# Questions for a Three-Helix Binder on a Nucleotidyltransferase

The target is a DUF6036 family nucleotidyltransferase from Betaproteobacteria, possibly one domain of it. The binder is a 75-residue minibinder. Structures and outcomes alike are computed: everything here is a model's estimate of binding, and none of it is a laboratory measurement.

Target sequence: MMREELEHIIRASGDITDQCEFVIVGSQSMLGSVPSPEAVFTVSMEADIYPLQAPELADRIDGAIGEGSQFHQSYGYYAQGVGPDTATLPKDWMQRVHRVQNGNTNDRVGYCLGVLDLFLAKAAAGRSKPRVLHGAV

Starting design: DDDDEEILEEILEEMKSYSKILEKNPEEWEEESNNANSLMESLSKEKSSKISKLEARVLIKFKSLLEKLKKKFKQ

Predicted starting complex, target first:
């Protein structure tokens, strides 16, 4: 996902929820630290997002610009509205976020996780996944 | 567990990619080093907080990566 595509998702999420502040978790949060697509290329076209002050409104984001939406069909990228419990984060994680805020976000702000917080969140999410028996091994 | 090893390998591949960025950007390396130290101090102050074995391994690997890059920045 390109940095400009994340900025579009932040703008759209603001329009959908009438909120000004969003948290970006998952792999696309690296775009806050490293805006160059070549340096942090992931194949994911999904941005995991929730409104900071009204996390219950994440369902509206998911419904409006989520996977399979008209937004996804038109642009090729999409958001996943997530809960704040989706990312297990160390205390004071907000001190390490990178802000994405400009004219393209219509001055709404995306708080992208710091990179170490992202890696820890990925580790925490792994321990929460249901176990699947691998028949080959 | 085998699932833990698979998850760790995925995270380590992302760390490897990120380390290439840090290698070219000592300013970013310094910021990440400060963030890592701040996070570790915060976790030690939260004695009631529990981090998983997998989270601890991620921390150790990331700190090790930062130290390797520090040696590369020597003259």

How does the starting design sit? Its helices 1 and 3 lie along a greasy stretch of the target running from V115 to G126, where binder residues I11, M15, V58 and F62 all meet the target's F119. Binder E14 adds a salt bridge to the target's K122. Helix 2 covers a more polar edge, with L39 against the target's P90 and R96, S42 hydrogen-bonded to D92, and E31 hydrogen-bonded to H98. This is the first incumbent.

## The N-terminal tail and the L116 patch

What happens if the tail gives up its charge? The substitution is D1Y, in the loop before helix 1, where D1 forms a salt bridge with the target's R131.

Prediction: the substitution is predicted to be damaging, so the incumbent stays. Y1 finds no lasting partner on the target, and binder Y18 loses its contact with the target's M30. A likely reason is the lost charge pairing, since tyrosine cannot replace an acid beside arginine.

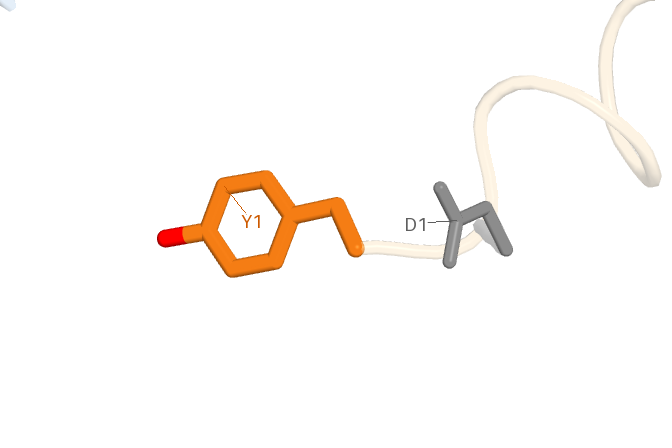
Close-up of D1Y, with the old side chain gray and the new one orange; no target residue, which would be blue, is close enough to be drawn. These views use one predicted model apiece and draw its polar contacts as dashes; the discussion ignores those that don't recur across predictions.

Can a small residue at the edge of a greasy patch usefully grow? The substitution is A36Y, on helix 2, where A36 only grazes the target's L116.

Prediction: this one is predicted to be advantageous, and A36Y joins the incumbent. Y36 rests firmly against L116, and binder E55 picks up L120, though Y18 again loses M30. The larger aromatic surface probably covers L116 better than a lone methyl group could.

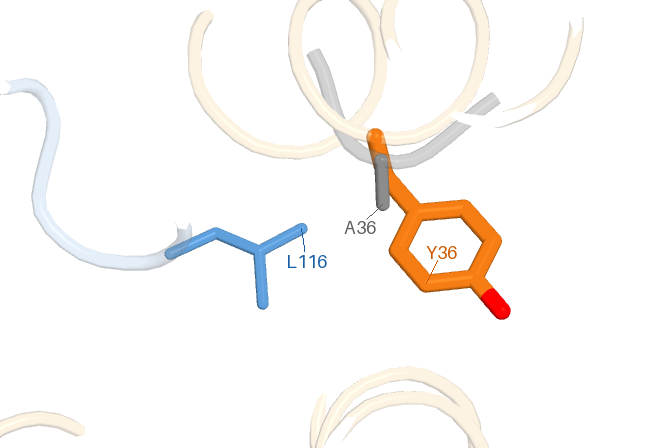
Close-up of A36Y beside the target's L116.

## Helices 3 and 1 along the target's long helix

Does it matter where a side chain branches? The substitution is L54I, on helix 3, where L54 sits against the target's A123.

Prediction: it is predicted to be tolerated, with no real change, and the incumbent stays. I54 keeps the same A123 contact, as might be expected when two nonpolar side chains of equal size are exchanged.

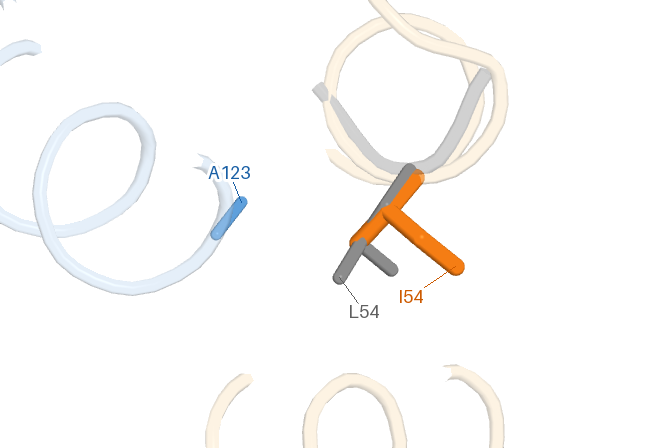
Close-up of L54I beside the target's A123.

Would an aromatic ring do more near the target's G126? The substitution is I7F, on helix 1, where I7 touches G126 alone.

Prediction: more contact, yet about the same result. I7F is predicted to be tolerated and is not carried forward. F7 reaches K122, G126 and R127, but binder E55 loses its salt bridge with R127 and S52 loses its contact there. The gains and losses may simply offset each other.

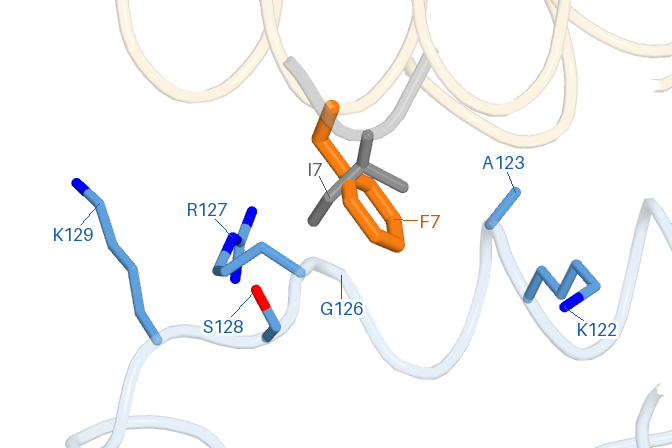
Close-up of I7F, with the target's K122, A123, G126, R127, S128 and K129 drawn.

What if leucine becomes isoleucine again, one turn further along helix 3? The substitution is L59I, and L59 spans two target residues, L116 and L120.

Prediction: here the exchange is predicted to be advantageous, and L59I joins the incumbent. I59 itself keeps only L120, so its own contacts do not explain the gain. Helix 1 offers a possible reason: binder E14 now hydrogen-bonds to the target's S27, and Y18 to S33, while Y18 also regains M30.

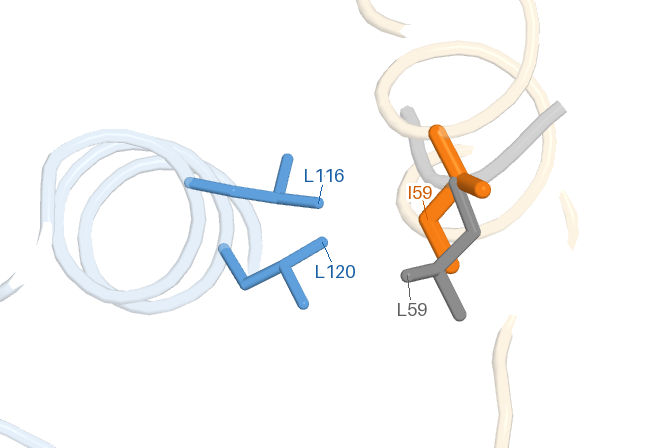
Close-up of L59I with the target's L116 and L120.

## Helix 2 between P90, R96 and D117

How large a side chain does the middle of helix 2 want? The substitution is L39W. In the incumbent, L39 touches the target's P90, R96, L116, D117 and L120.

Prediction: L39W is predicted to be damaging, and the incumbent stays. W39 gains a hydrogen bond to D117 but loses P90. Nearby, binder S38 loses R96, and S42 loses its hydrogen bond to the backbone of K91. Tryptophan's bulk may be disturbing these polar neighbors.

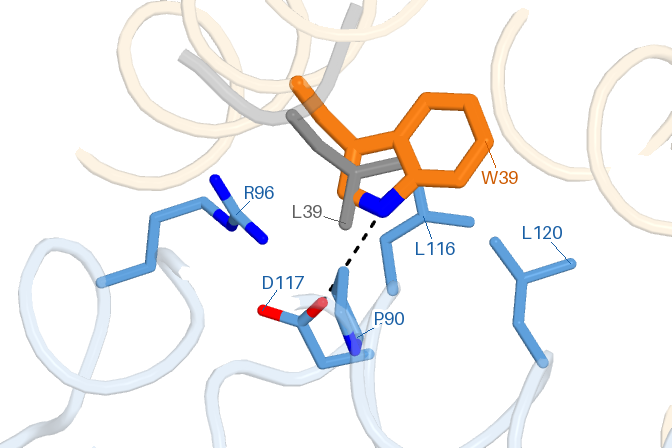
Close-up of L39W, with the target's P90, R96, L116, D117 and L120 drawn.

And if the same position becomes smaller and polar instead? The substitution is L39T, replacing the same leucine with its same five target neighbors.

Prediction: L39T is predicted to be advantageous, and it joins the incumbent. T39 still touches P90, R96 and L116, and now hydrogen-bonds to both R96 and D117. Binder L43 gains P90, although E14 gives up its contact with K122 and V58 loses L120. A compact side chain that can hydrogen-bond probably suits a spot flanked by two charged residues.

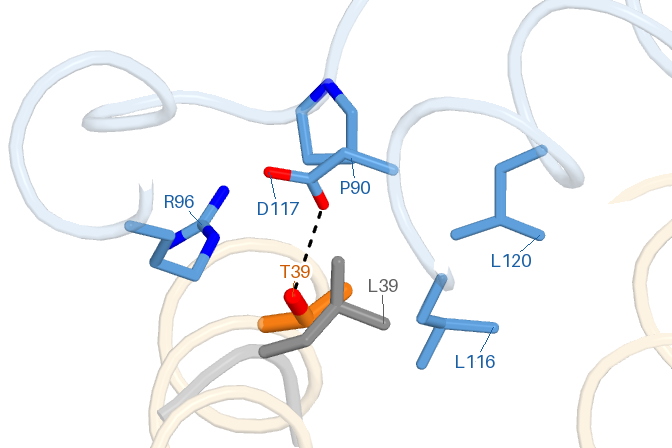
Close-up of L39T, with the target's P90, R96, L116, D117 and L120 drawn.

## The F119 patch and H98

Can a buried ring carry a hydroxyl? The substitution is F62Y, on helix 3, where F62 lies against the target's V115, L116 and F119.

Prediction: F62Y is predicted to be tolerated, and the incumbent is unchanged. Y62 holds all three contacts, presumably because the aromatic ring is kept and the added hydroxyl brings no clear benefit.

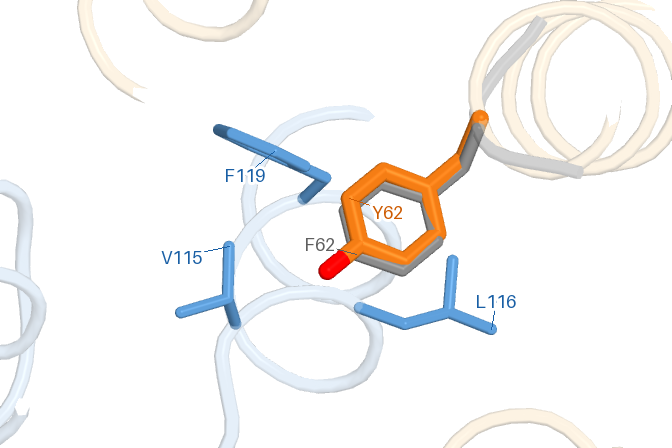
Close-up of F62Y with the target's V115, L116 and F119.

How much rides on the acid facing the target's histidine? The substitution is E31T, on helix 2, where E31 hydrogen-bonds to H98 and rests against it.

Prediction: surprisingly little. E31T is predicted to be tolerated, and the incumbent stays. T31 is shorter and just skims H98. In the incumbent, binder E32 also hydrogen-bonds to H98, which may make E31 partly redundant.

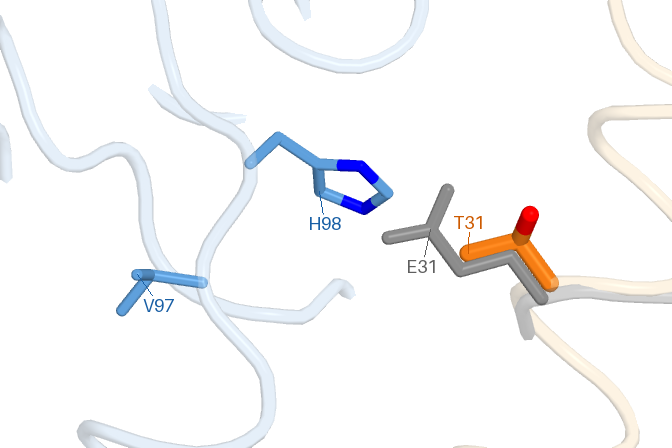
Close-up of E31T with the target's V97 and H98.

Does a longer greasy side chain pay off against F119? The substitution is V58M, on helix 3, where V58 touches the target's F119.

Prediction: the result hardly moves. V58M is predicted to be tolerated, without replacing the incumbent. M58 adds L116 and L120 to F119, but the patch is already well covered, so extra nonpolar contact may add little.

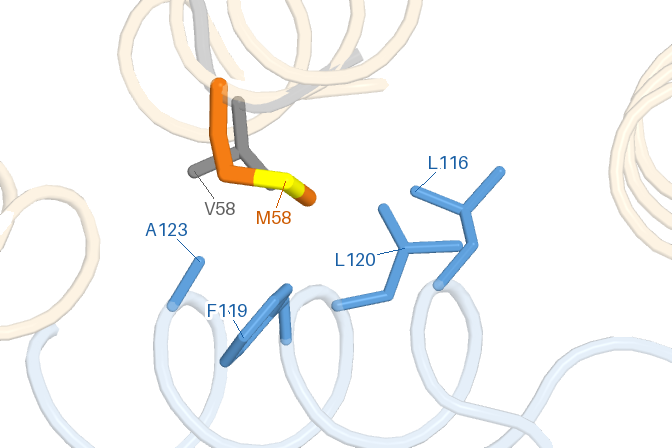
Close-up of V58M, with the target's L116, F119, L120 and A123 drawn.

## The K91 loop and the helix 1 face

What does the acid near the target's lysine contribute? The substitution is E46V, in the loop after helix 2. The side chain of E46 hydrogen-bonds to the backbone of K91 and also lies against that residue.

Prediction: E46V is predicted to be severely damaging, and the incumbent stays. V46 loses K91 altogether, and the whole binder shifts on the target. Helix 1 suffers too, as E14 loses S27 and M30, and Y18 loses its hydrogen bond to S33. Valine can supply neither charge nor a side-chain hydrogen bond, which may be why the anchor fails.

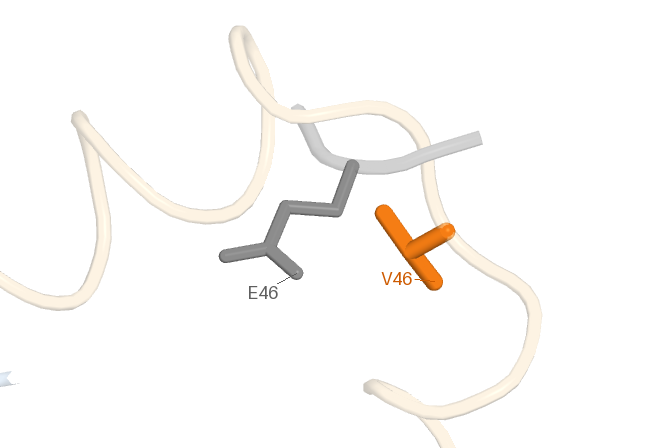
Close-up of E46V, with no target residue close enough to be drawn.

Is there slack where helix 1 meets the target's V34? The substitution is I21V, and I21 touches V34 alone.

Prediction: I21V is predicted to be tolerated, leaving the incumbent in place. V21 keeps V34 and also meets the target's F41. It is slightly smaller but just as nonpolar, which is probably enough here.

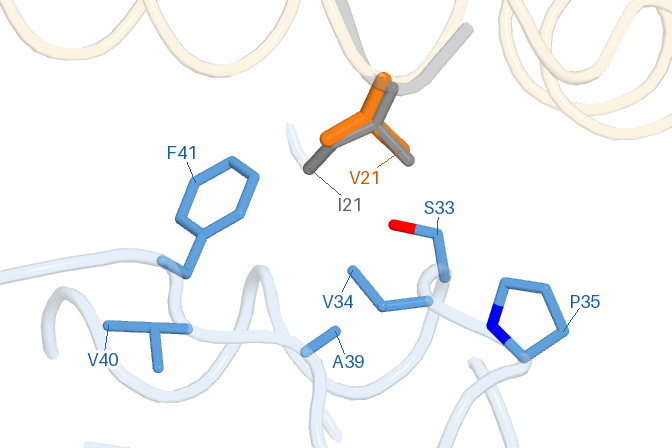
Close-up of I21V, with the target's S33, V34, P35, A39, V40 and F41 drawn.

Can a straighter side chain stand in at the center of helix 1? The substitution is I11M, where I11 covers the target's F119, K122 and A123.

Prediction: I11M, too, is predicted to be tolerated, and the incumbent stays. M11 touches the same three residues, so one nonpolar side chain seems to serve about as well as the other.

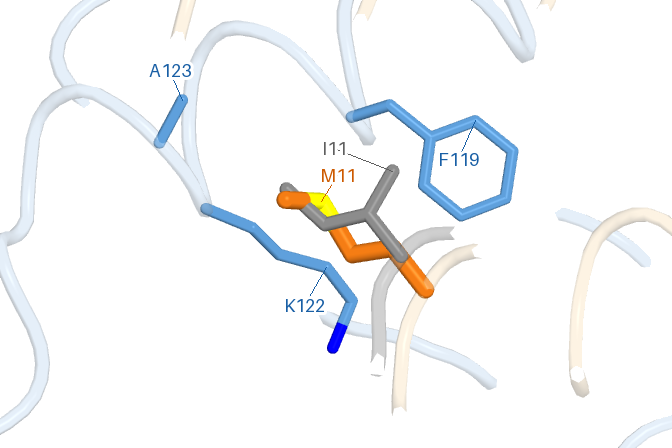
Close-up of I11M with the target's F119, K122 and A123.

Back at the loop, is it the acid that counts, or its length? The substitution is E46D, replacing the same glutamate beside K91.

Prediction: E46D is predicted to be tolerated, with the incumbent retained. D46 stays against K91 and forms a salt bridge with it, though binder S42 loses its own contact there. The shorter acid keeps the negative charge, and that probably preserves the attraction to lysine.

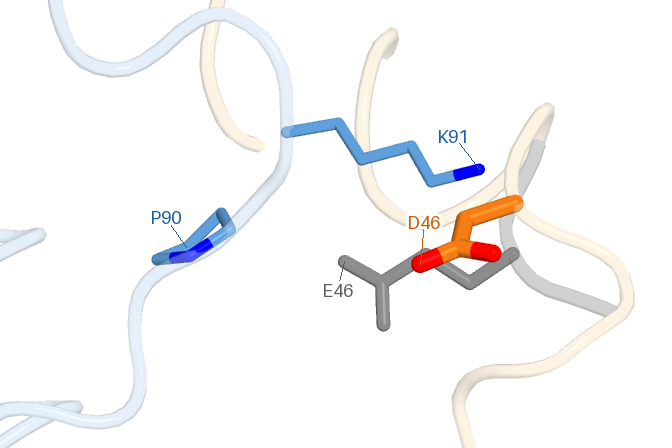
Close-up of E46D with the target's P90 and K91.

## Off the interface, and beside R127

Can a residue matter without touching the target? The substitution is W29N, on helix 2, where W29 has no lasting target contact.

Prediction: W29N is predicted to be damaging, and the incumbent stays. N29 has no target contact either, and E14 even gains K122, so the contacts do not explain the loss. Tryptophan may instead support the binder's own fold.

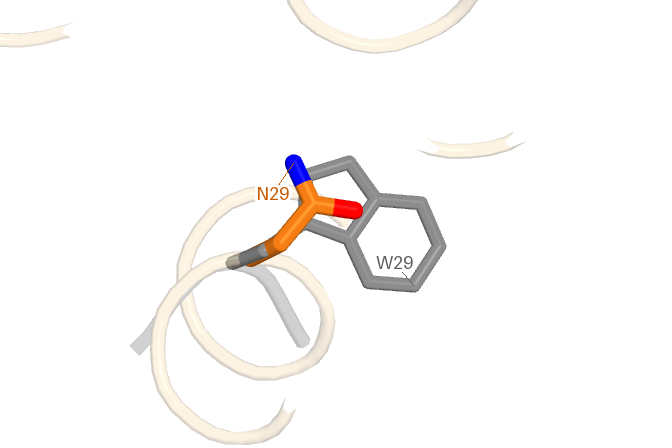
Close-up of W29N, with no target residue close enough to be drawn.

What if a charge is reversed beside an arginine? The substitution is E55K, on helix 3, where E55 touches the target's L120 and forms a salt bridge with R127.

Prediction: E55K is predicted to be tolerated, and the incumbent stands. K55 keeps L120 and adds A124, but the salt bridge is gone. The nonpolar part of lysine's side chain may make up for some of that loss.

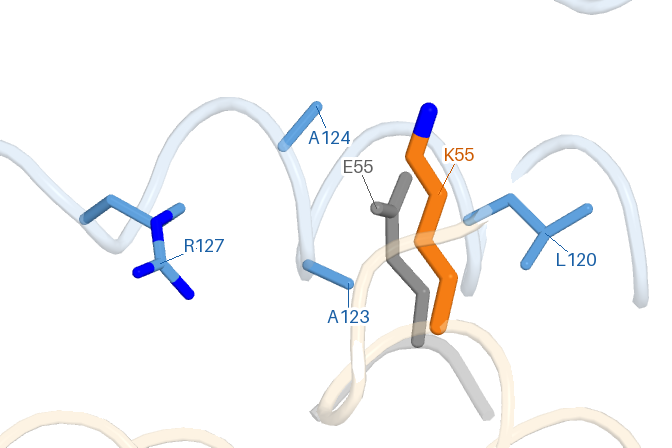
Close-up of E55K, with the target's L120, A123, A124 and R127 drawn.

## What this target wants from a binder

The overall best design is the incumbent carrying A36Y, L59I and L39T, predicted to be far better than the starting design.

Final design: DDDDEEILEEILEEMKSYSKILEKNPEEWEEESNNYNSTMESLSKEKSSKISKLEARVIIKFKSLLEKLKKKFKQ

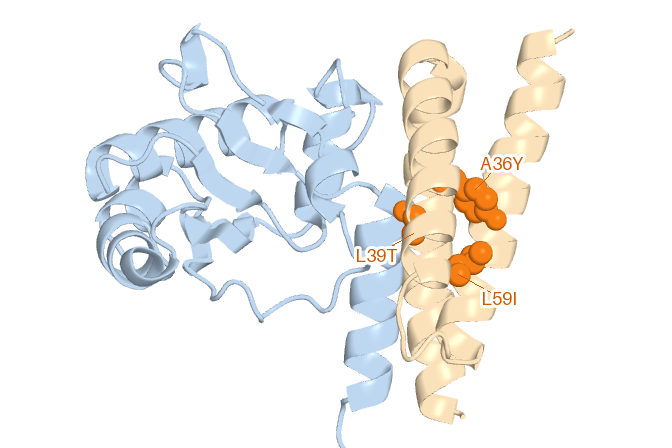
The whole final complex, target pale blue and binder pale orange, with the side chains that differ from the start as orange spheres.

The predictions favor a nonpolar core over the target's L116, F119, L120 and A123. Binder positions 11, 54, 58 and 62 carry it, and each accepts a close relative of its side chain. Position 36 favors a large aromatic over alanine, and position 59 favors isoleucine over leucine, for reasons the contacts only partly show.

Around the polar edge, chemistry seems to matter more than bulk. Position 39 favors a small side chain that can hydrogen-bond near R96 and D117, and tryptophan is best avoided. Position 46 wants an acid facing K91; either length serves, while valine is the costliest choice tried. An acid at position 1 is also favored, near R131.

Not every polar contact is essential: the links from E31 to H98 and from E55 to R127 can each be lost at little predicted cost. Nor is a residue free to change because it misses the target, as W29 suggests.